Q: The target is the thioredoxin-like fold domain-containing protein from Chloroflexota.

Target sequence: MIDLKILGYQSAQRYAVRQTVVAAERVFKNEHPDLKIVITELKDWVKIEQYTPVLSAPSLVVNEKLVCVGRFPSRDEVLGWLRSAVID

Starting binder, a minibinder of 83 residues: MISPSKFYDKVKKRFPNPKSKEFYDEFKETLDYLIKQNGGEEPDLEELAFMALIEAIGQVYFGGDDDDDEEFEEAVDELMEED

Co-folded model of the target and the binder:
């Protein structure tokens, strides 16, 4: 199981990142059809602060590791982070 | 999947009001920021354009307020549907 959290204070930021994440998930699932990916969105500043300083959004966390800070990730980046999570 | 140019046109039809210049300005500012942040590699401009369009809709027509997540997502989902 891979746990992916999308951190963002605004709906537009979370929505945009989610589109990229879902696109990467499609490619990743072709490679690892048995692996479950759980996607969660966090909008509460208290919860977001546990991973990154305030005003560092959007951000992305994969298996409790902050992989993308204060910017929109690309599809290829998300795919790479998912592949790395398989190796652990 | 809908193209960014078709998506842009659908936004203009959905919100045909005096904010269209504000939307265009916000979209261009966000897109320029995203291209710069991409680090000079050949970017996937369609991906960046989608992100910039979504961000601009939120800022201009929804005020950036996260209390309207459901309304925002329903509106954007409808715009992203191919006809």
């Amino acid at each position: 199981m891979i746990d992916l959290k999308i951190l963002g204070y605004q709906s537009a930021q979370r929505y945009a990142v989610r589109q990229t994440v879902v696109a990467a998930e499609r490619v990743f699932k072709n490679e690892h059809p048995d692996l479950k990916i759980v996607i969660t969105e966090l909008k509460d500043w208290v919860k977001i602060e546990q991973y990154t300083p305030v005003l560092s959004a959007p951000s992305l966390v994969v298996n409790e590791k902050l992989v993308c800070v204060g910017r929109f990730p690309s599809r290829d980046e998300v795919l790479g982070w998912l592949r790395s999570a398989v190796i652990d | 999947m809908i193209s960014p140019s078709k998506f842009y046109d659908k936004v203009k039809k959905r919100f045909p009001n005096p904010k269209s210049k504000e939307f265009y300005d916000e979209f261009k500012e966000t897109l320029d920021y995203l291209i710069k942040q991409n680090g000079g590699e050949e970017p996937d401009l369609e991906e960046l354009a989608f992100m910039a369009l979504i961000e601009a809709i939120g800022q201009v027509y929804f005020g950036g307020d996260d209390d309207d997540d459901e309304e925002f997502e329903e509106a954007v989902d409808e715009l992203m549907e191919e006809d």

All structures and effects on binding discussed here are computed from models, and no experiment has tested them. Round 1 changes one residue in the binder's helix 3: M51N. How does it compare with the starting design?

A: M51N is predicted to be helpful, so the design carrying it becomes the incumbent. The binder's M51 lies against the target's A16, T20 and F72, while N51 keeps only F72. Elsewhere, the binder's Q37 gains a hydrogen bond to the backbone of the target's G70, and the binder's E55 now touches the target's F72. A shorter, polar side chain may suit this spot better than a long greasy one, even with fewer direct contacts.

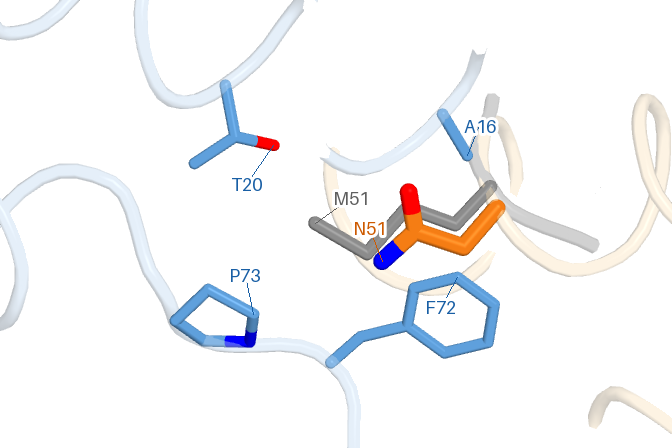
The M51N mutation, with the old side chain in gray, the new one in orange, and the target's A16, T20, F72 and P73 in blue. The close-ups each come from a single predicted structure, whose polar contacts are dashed; the text follows the consensus of the predictions, so the two can differ.

Q: Round 2 makes three mutations to the incumbent: I54V in helix 3, plus D65A and D66Y in the loop before helix 4. What happens?

A: The set is inferior by the score, and the incumbent stays. V54 still rests on the target's A12, Y15 and A16, as I54 does. The loop changes more: A65 has only a faint contact with the target's Q10, and Y66 settles against that same Q10. The binder's F50 also picks up the target's Q19. Against these gains, the binder's D69 loses its hydrogen bond to the target's S11 and its salt bridge with the target's K43. Losing that charge pairing is a plausible reason for the drop, but the three mutations can't be separated.

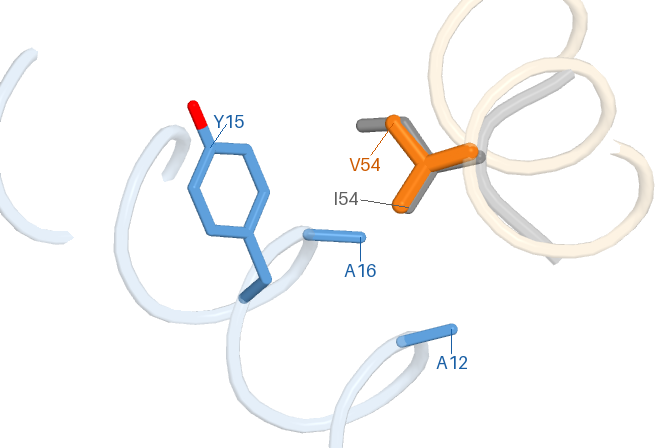
The I54V mutation beside the target's A12, Y15 and A16.

Q: Round 3 also goes back to the incumbent, with E47H and E55Q in helix 3 and V76Y in helix 4. Is this set better or worse?

A: It is predicted to be strongly harmful, far below the incumbent, which stays. In the incumbent, E47 touches the target's S74 and hydrogen-bonds to the backbone of the target's R75, E55 lies on the target's F72, and V76 sits against the target's Y15. The variant has no reliably modelled binding arrangement, so its new contacts can't be read. Replacing E47 and E55 removes two negative charges from a surface facing arginines, which may contribute, but no single mutation can be blamed.

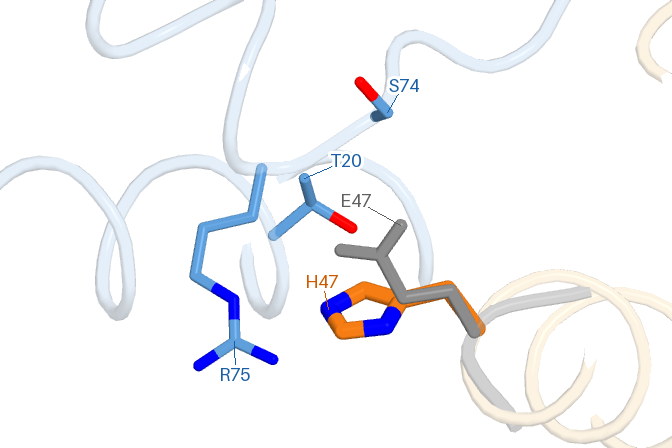
The E47H mutation laid onto the earlier design's pose, near the target's T20, S74 and R75.

Q: Round 4 returns to position 51 with a single mutation, N51A. Does alanine serve as well as asparagine?

A: No, N51A is inferior by the score, and the incumbent keeps N51. A51 still touches the target's F72, and the binder's E47 even gains contact with the side of the target's R75. The contact list therefore doesn't show a loss. What alanine lacks is asparagine's polar group, which may matter here.

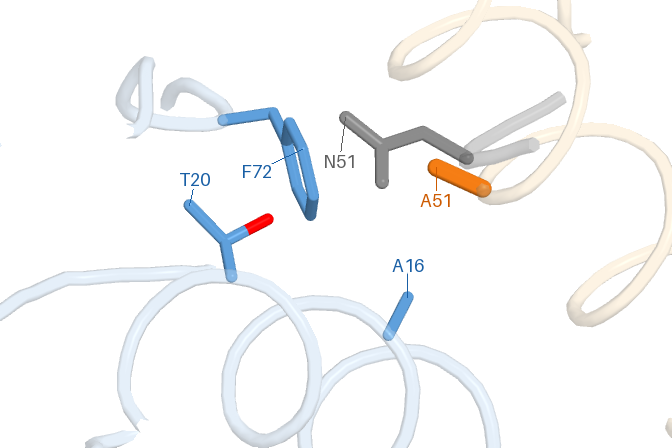
The N51A mutation beside the target's A16, T20 and F72.

Q: Round 5 combines E55M in helix 3 with E73N and V76M in helix 4. What does the prediction say about the three together?

A: Together they are superior by the score, and all three are carried forward in a new incumbent. M55 reaches the target's A12 and Q13 as well as F72, where E55 touched F72 alone. N73 replaces E73's salt bridge with the target's R18 by a hydrogen bond, gives up contact with the target's Y15, and no longer places a like charge near the binder's own E41. M76 stays against the target's Y15, as V76 did, while the binder's D77 keeps its hydrogen bond to that tyrosine but packs on it less. The wider nonpolar contact at 55 may help, though the credit belongs to the set.

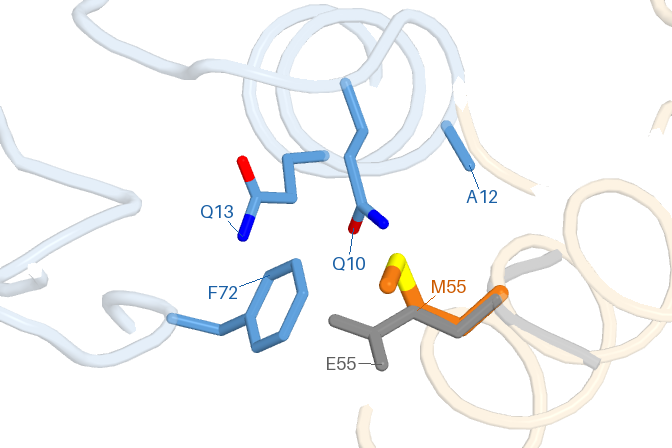
The E55M mutation among the target's Q10, A12, Q13 and F72.

Q: Round 6 tries L34K in helix 2, N51E in helix 3 and D77E in helix 4. How does that trio fare against the new incumbent?

A: It is predicted to be harmful, so the incumbent is unchanged. The mutated positions keep their partners: K34 and E51 still touch the target's F72, and E77 still hydrogen-bonds to the target's Y15. The visible loss is next door, where the binder's Q37 no longer contacts the target's R71 or hydrogen-bonds to the backbone of G70. Putting charged side chains at 34 and 51, against an aromatic ring, may be unfavorable, but the round doesn't show which mutation costs most.

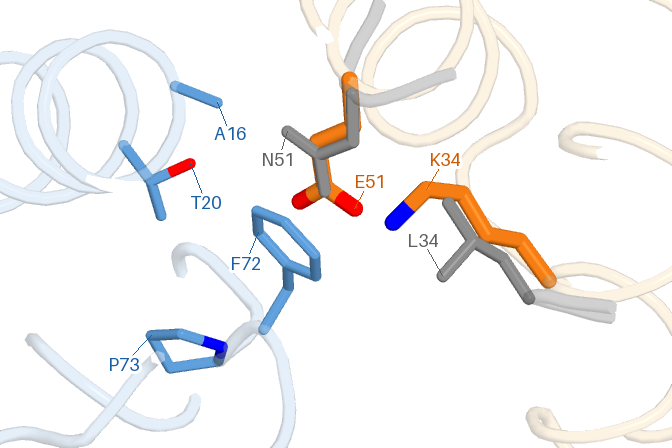
The L34K and N51E mutations near the target's A16, T20, F72 and P73.

Q: Round 7 is a charge reversal in helix 1, D9K. Does it matter?

A: It is predicted to be harmless, with a score about level with the incumbent's, and it is not carried forward. Neither D9 nor K9 makes a lasting contact with the target. Being away from the interface is the likely reason that even a reversed charge changes so little.

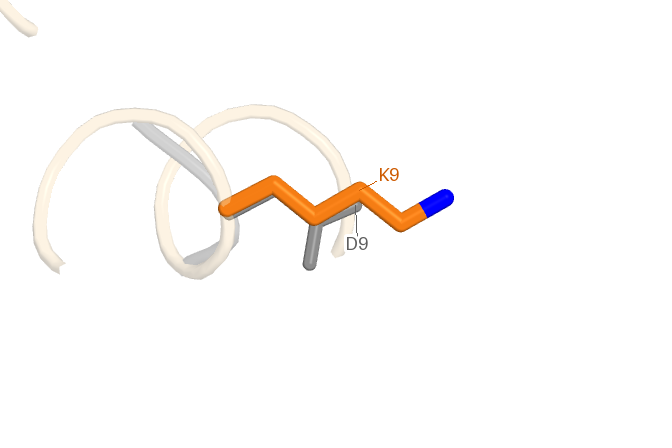
The D9K mutation, with no target residue close enough to be drawn.

Q: Round 8 takes the incumbent and adds L34Y in helix 2, E47K in helix 3 and F72L in helix 4. What is the outcome?

A: The trio is inferior by the score, and the incumbent stands. Y34 remains on the target's F72, and L72 covers the same target residues as the binder's F72 did: S11, A12 and Y15. K47 is different. It loses E47's contact with the target's S74 and the hydrogen bond to the backbone of R75, and bonds to the target's T20 instead. The binder's Q37 again lets go of the target's G70 and R71. A positive charge at 47, close to the target's R75, is a likely part of the problem, though the other two mutations may share it.

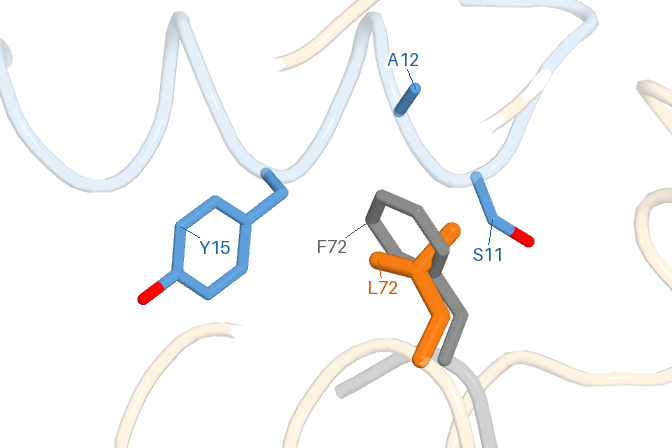
The F72L mutation in the binder, facing the target's S11, A12 and Y15.

Q: Round 9 changes N38A in helix 2, one residue along from Q37. Is there an effect?

A: Essentially none: N38A is predicted to be harmless, and the incumbent is kept. Neither side chain has a steady partner on the target, so trimming a polar group here probably removes nothing the interface uses.

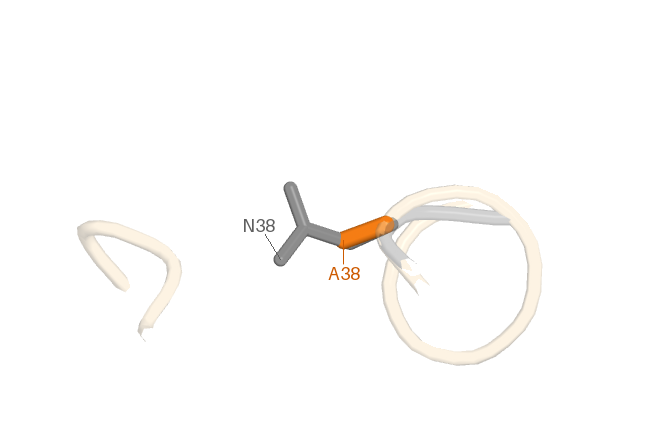
The N38A mutation, with no target residue close enough to be drawn.

Q: Round 10 puts proline at position 51, N51P. Can helix 3 take it?

A: The prediction is that N51P is harmful, and N51 stays in the incumbent. P51 still touches the target's F72, so that contact doesn't separate the two. Proline fits poorly inside a helix because its backbone can't make the usual hydrogen bond, and this probably adds to the loss of asparagine's polar group.

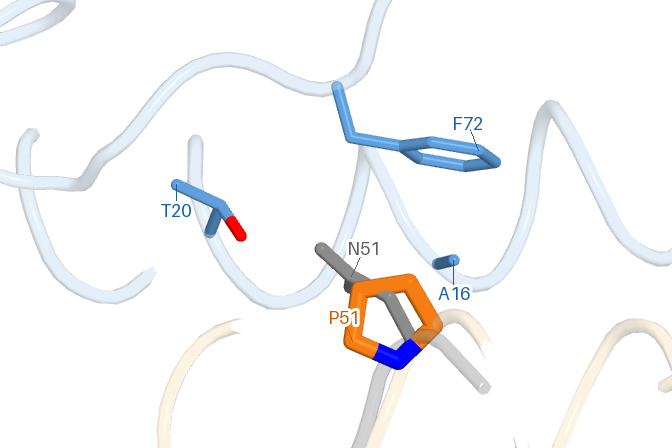
The N51P mutation beside the target's A16, T20 and F72.

Q: Round 11 makes L34A in helix 2, M55W in helix 3 and G64T in the loop before helix 4. Does the larger side chain at 55 make up for the smaller one at 34?

A: Not by the score: the set is inferior to the incumbent, which remains. A34 loses L34's contact with the target's F72. W55 leaves the target's A12 and F72, keeping Q13 and adding Q10. T64 makes only a slight contact with Q10, as G64 did. The binder's Q59 gains a hydrogen bond to the target's Q10, but Q37 loses G70 and R71, and M80 loses Y15. Less nonpolar contact around the target's F72 is a reasonable explanation, with the blame shared across the set.

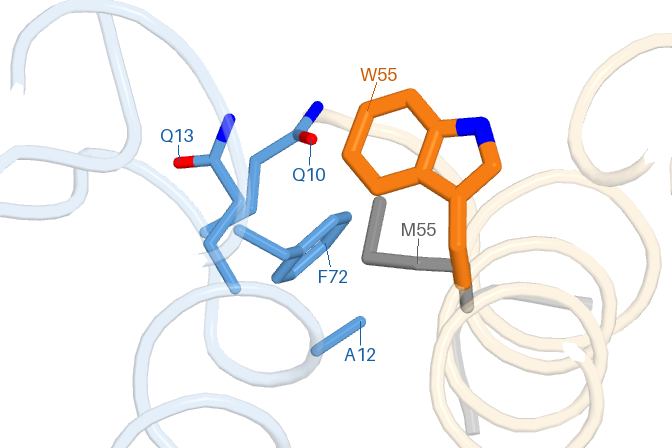
The M55W mutation among the target's Q10, A12, Q13 and F72.

Q: Round 12 alters three charges: D65N in the loop before helix 4, and E81K and D83N near the binder's C-terminus. Do they shift the prediction?

A: Hardly at all. The set is predicted to be harmless, and the incumbent is retained. D65 only grazes the target's Q10, and N65 grazes S11 instead. Positions 81 and 83 have no steady target contact before or after, which probably explains the small effect.

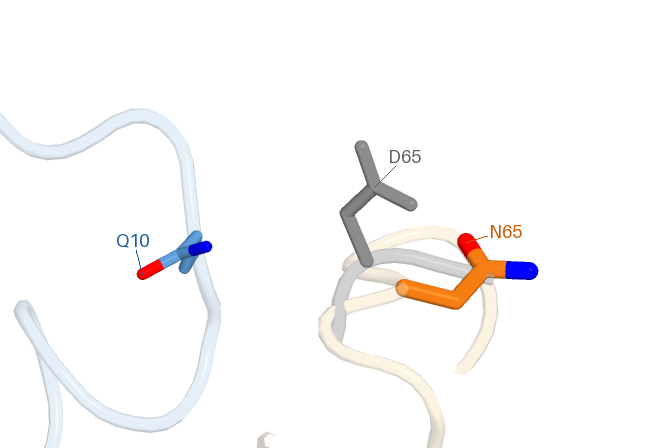
The D65N mutation near the target's Q10.

Q: Round 13 changes three residues in helix 3: E47S, N51Y and M55Y. What do two tyrosines and a serine do?

A: They are predicted to be harmful together, so the incumbent holds. Y51 actually gains contacts, touching the target's A16 and F72 and hydrogen-bonding to T20 and to the backbone of P73. The binder's P43 also reaches the target's S74, and Q59 bonds to Q10. However, S47 loses E47's links to S74 and R75, and Y55 keeps only weak contact with Q10 and A12. The losses at 47 and 55 may outweigh the gains at 51, a reminder that more contacts don't guarantee a better score.

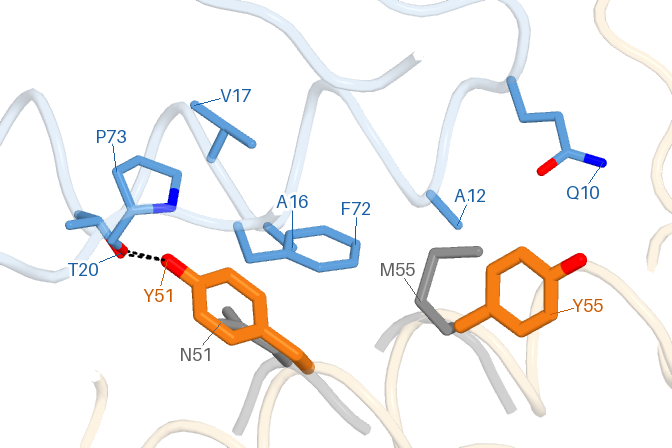
The N51Y and M55Y mutations among the target's Q10, A12, A16, V17, T20, F72 and P73.

Q: Round 14 is a single swap, I54M, in helix 3. Is methionine as good as isoleucine here?

A: By the score it is about equal, so I54M is predicted to be harmless and the incumbent keeps I54. M54 still rests on the target's Y15 and A16 but gives up A12. Both side chains are nonpolar and of similar size, which may be why the exchange costs little.

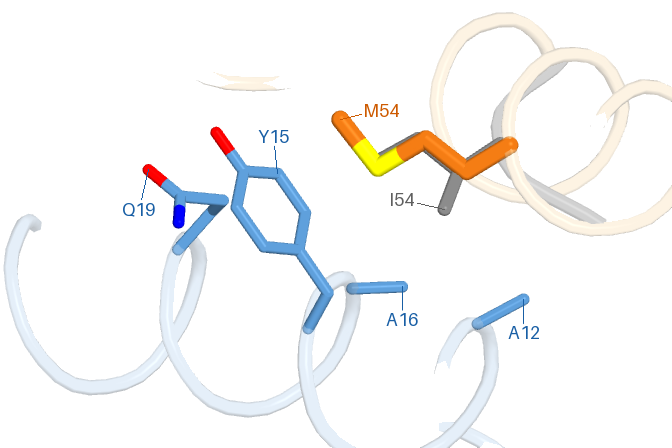
The I54M mutation beside the target's A12, Y15, A16 and Q19.

Q: Round 15 combines M1S at the N-terminus, D25K in helix 2 and E71A in helix 4. What is their effect?

A: The three are predicted to be helpful as a set, and they join the incumbent. None of these positions has a steady target contact before or after, so the contacts don't explain the gain. The mutations do make a very acidic binder less negative, but whether that is the cause remains open.

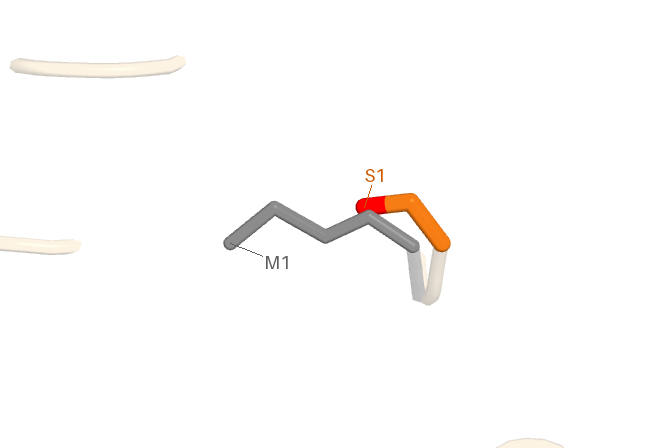
The M1S mutation, with no target residue close enough to be drawn.

Q: Round 16 tests an aromatic side chain in helix 4, M76F, on this newer incumbent. Does it pair well with the target?

A: No, M76F is predicted to be strongly harmful, and the incumbent keeps M76. F76 still lies against the target's Y15, and its backbone gains a hydrogen bond to that residue. The backbone of the binder's D66 also bonds to the target's S11. The listed contacts therefore improve while the score falls sharply. A stiff aromatic ring may be harder to accommodate here than flexible methionine.

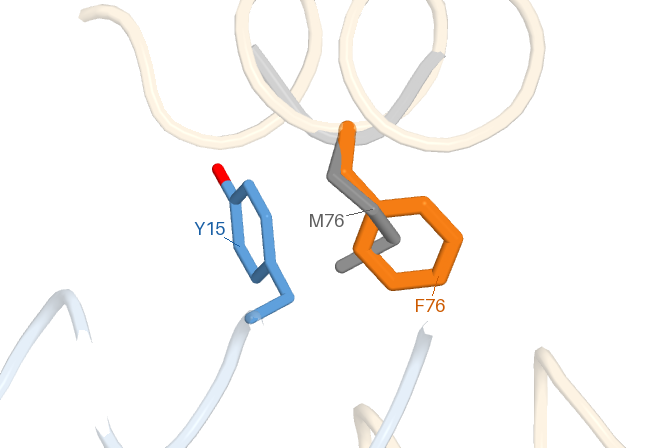
The M76F mutation facing the target's Y15.

Q: Round 17 joins Q37F in helix 2 with D67N and D68V in the loop before helix 4. Where does that set land?

A: Below the incumbent, which is kept: the set is inferior by the score. F37 loses Q37's contact with the target's R71. N67 still brushes the target's S11 and K43 but not Y9, and V68 grazes S11 as D68 did. The backbones of the binder's D65 and D69 gain hydrogen bonds to S11, while that of G64 loses its bond to Q10. Swapping polar Q37 for a greasy ring beside a charged arginine may hurt, but the loop mutations also remove two negative charges near K43.

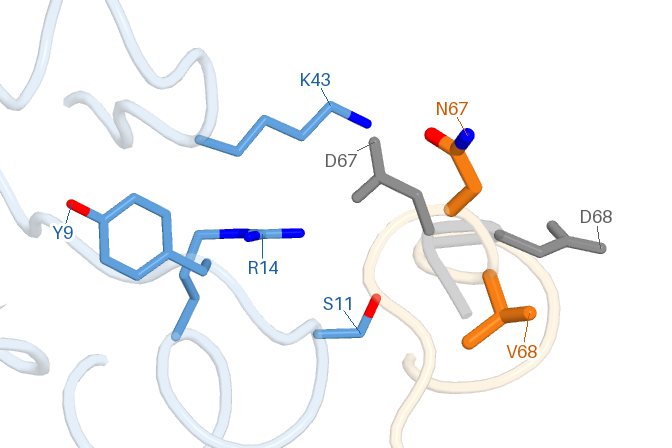
The D67N and D68V mutations near the target's Y9, S11, R14 and K43.

Q: Which design is the overall best, and how does it compare with the start?

A: It is the incumbent from round 15, predicted to be far better than the starting design. It carries M51N, E55M, E73N, V76M, M1S, D25K and E71A.

Final sequence: SISPSKFYDKVKKRFPNPKSKEFYKEFKETLDYLIKQNGGEEPDLEELAFNALIMAIGQVYFGGDDDDDEAFNEAMDELMEED

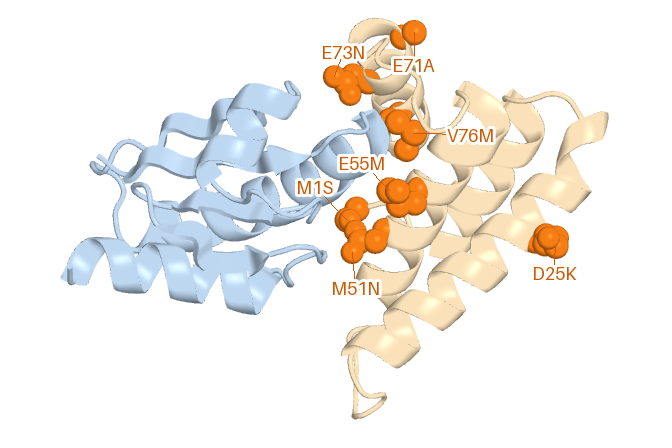
The whole final complex, with the target in pale blue, the binder in pale orange, and the side chains that differ from the start as orange spheres.

Q: What, then, does this target want from a binder?

A: The predictions favor a nonpolar center with polar and acidic residues around it. Around the target's A12, Y15, A16 and F72, the binder does best with L34, I54, M55, F72 and M76. Position 54 tolerates methionine. Every replacement of L34 came in a losing set, each time with the loss of Q37's contacts to G70 and R71, so leucine looks worth keeping. Position 76 favors methionine: phenylalanine alone is strongly harmful, and tyrosine appeared in a set that did very badly. At 55, methionine arrived in a helpful set, while tryptophan and tyrosine appeared in harmful ones.

Position 51 is the clearest case. Although it touches the target's F72, asparagine is predicted to beat methionine, alanine and proline one to one, and sets with glutamate or tyrosine there also lose.

Near the target's arginines and K43, the favored side chains are acidic or polar: E47 by R75, Q37 by R71, and D69 by R14 and K43. Histidine, lysine and serine at 47 all came in losing sets, so those cases are suggestive, not proven. D69 was never mutated, but its contacts weakened in one losing set. D77, bonded to Y15, is also worth keeping, though its only replacement was tested in company.

The predictions advise against aromatic rings at 76, proline at 51 and a positive charge at 47. Positions without target contact, such as 9 and 38, are freer to change, and round 15 shows that such changes can still move the score. Counting contacts isn't enough, since rounds 13 and 16 both add some and still lose.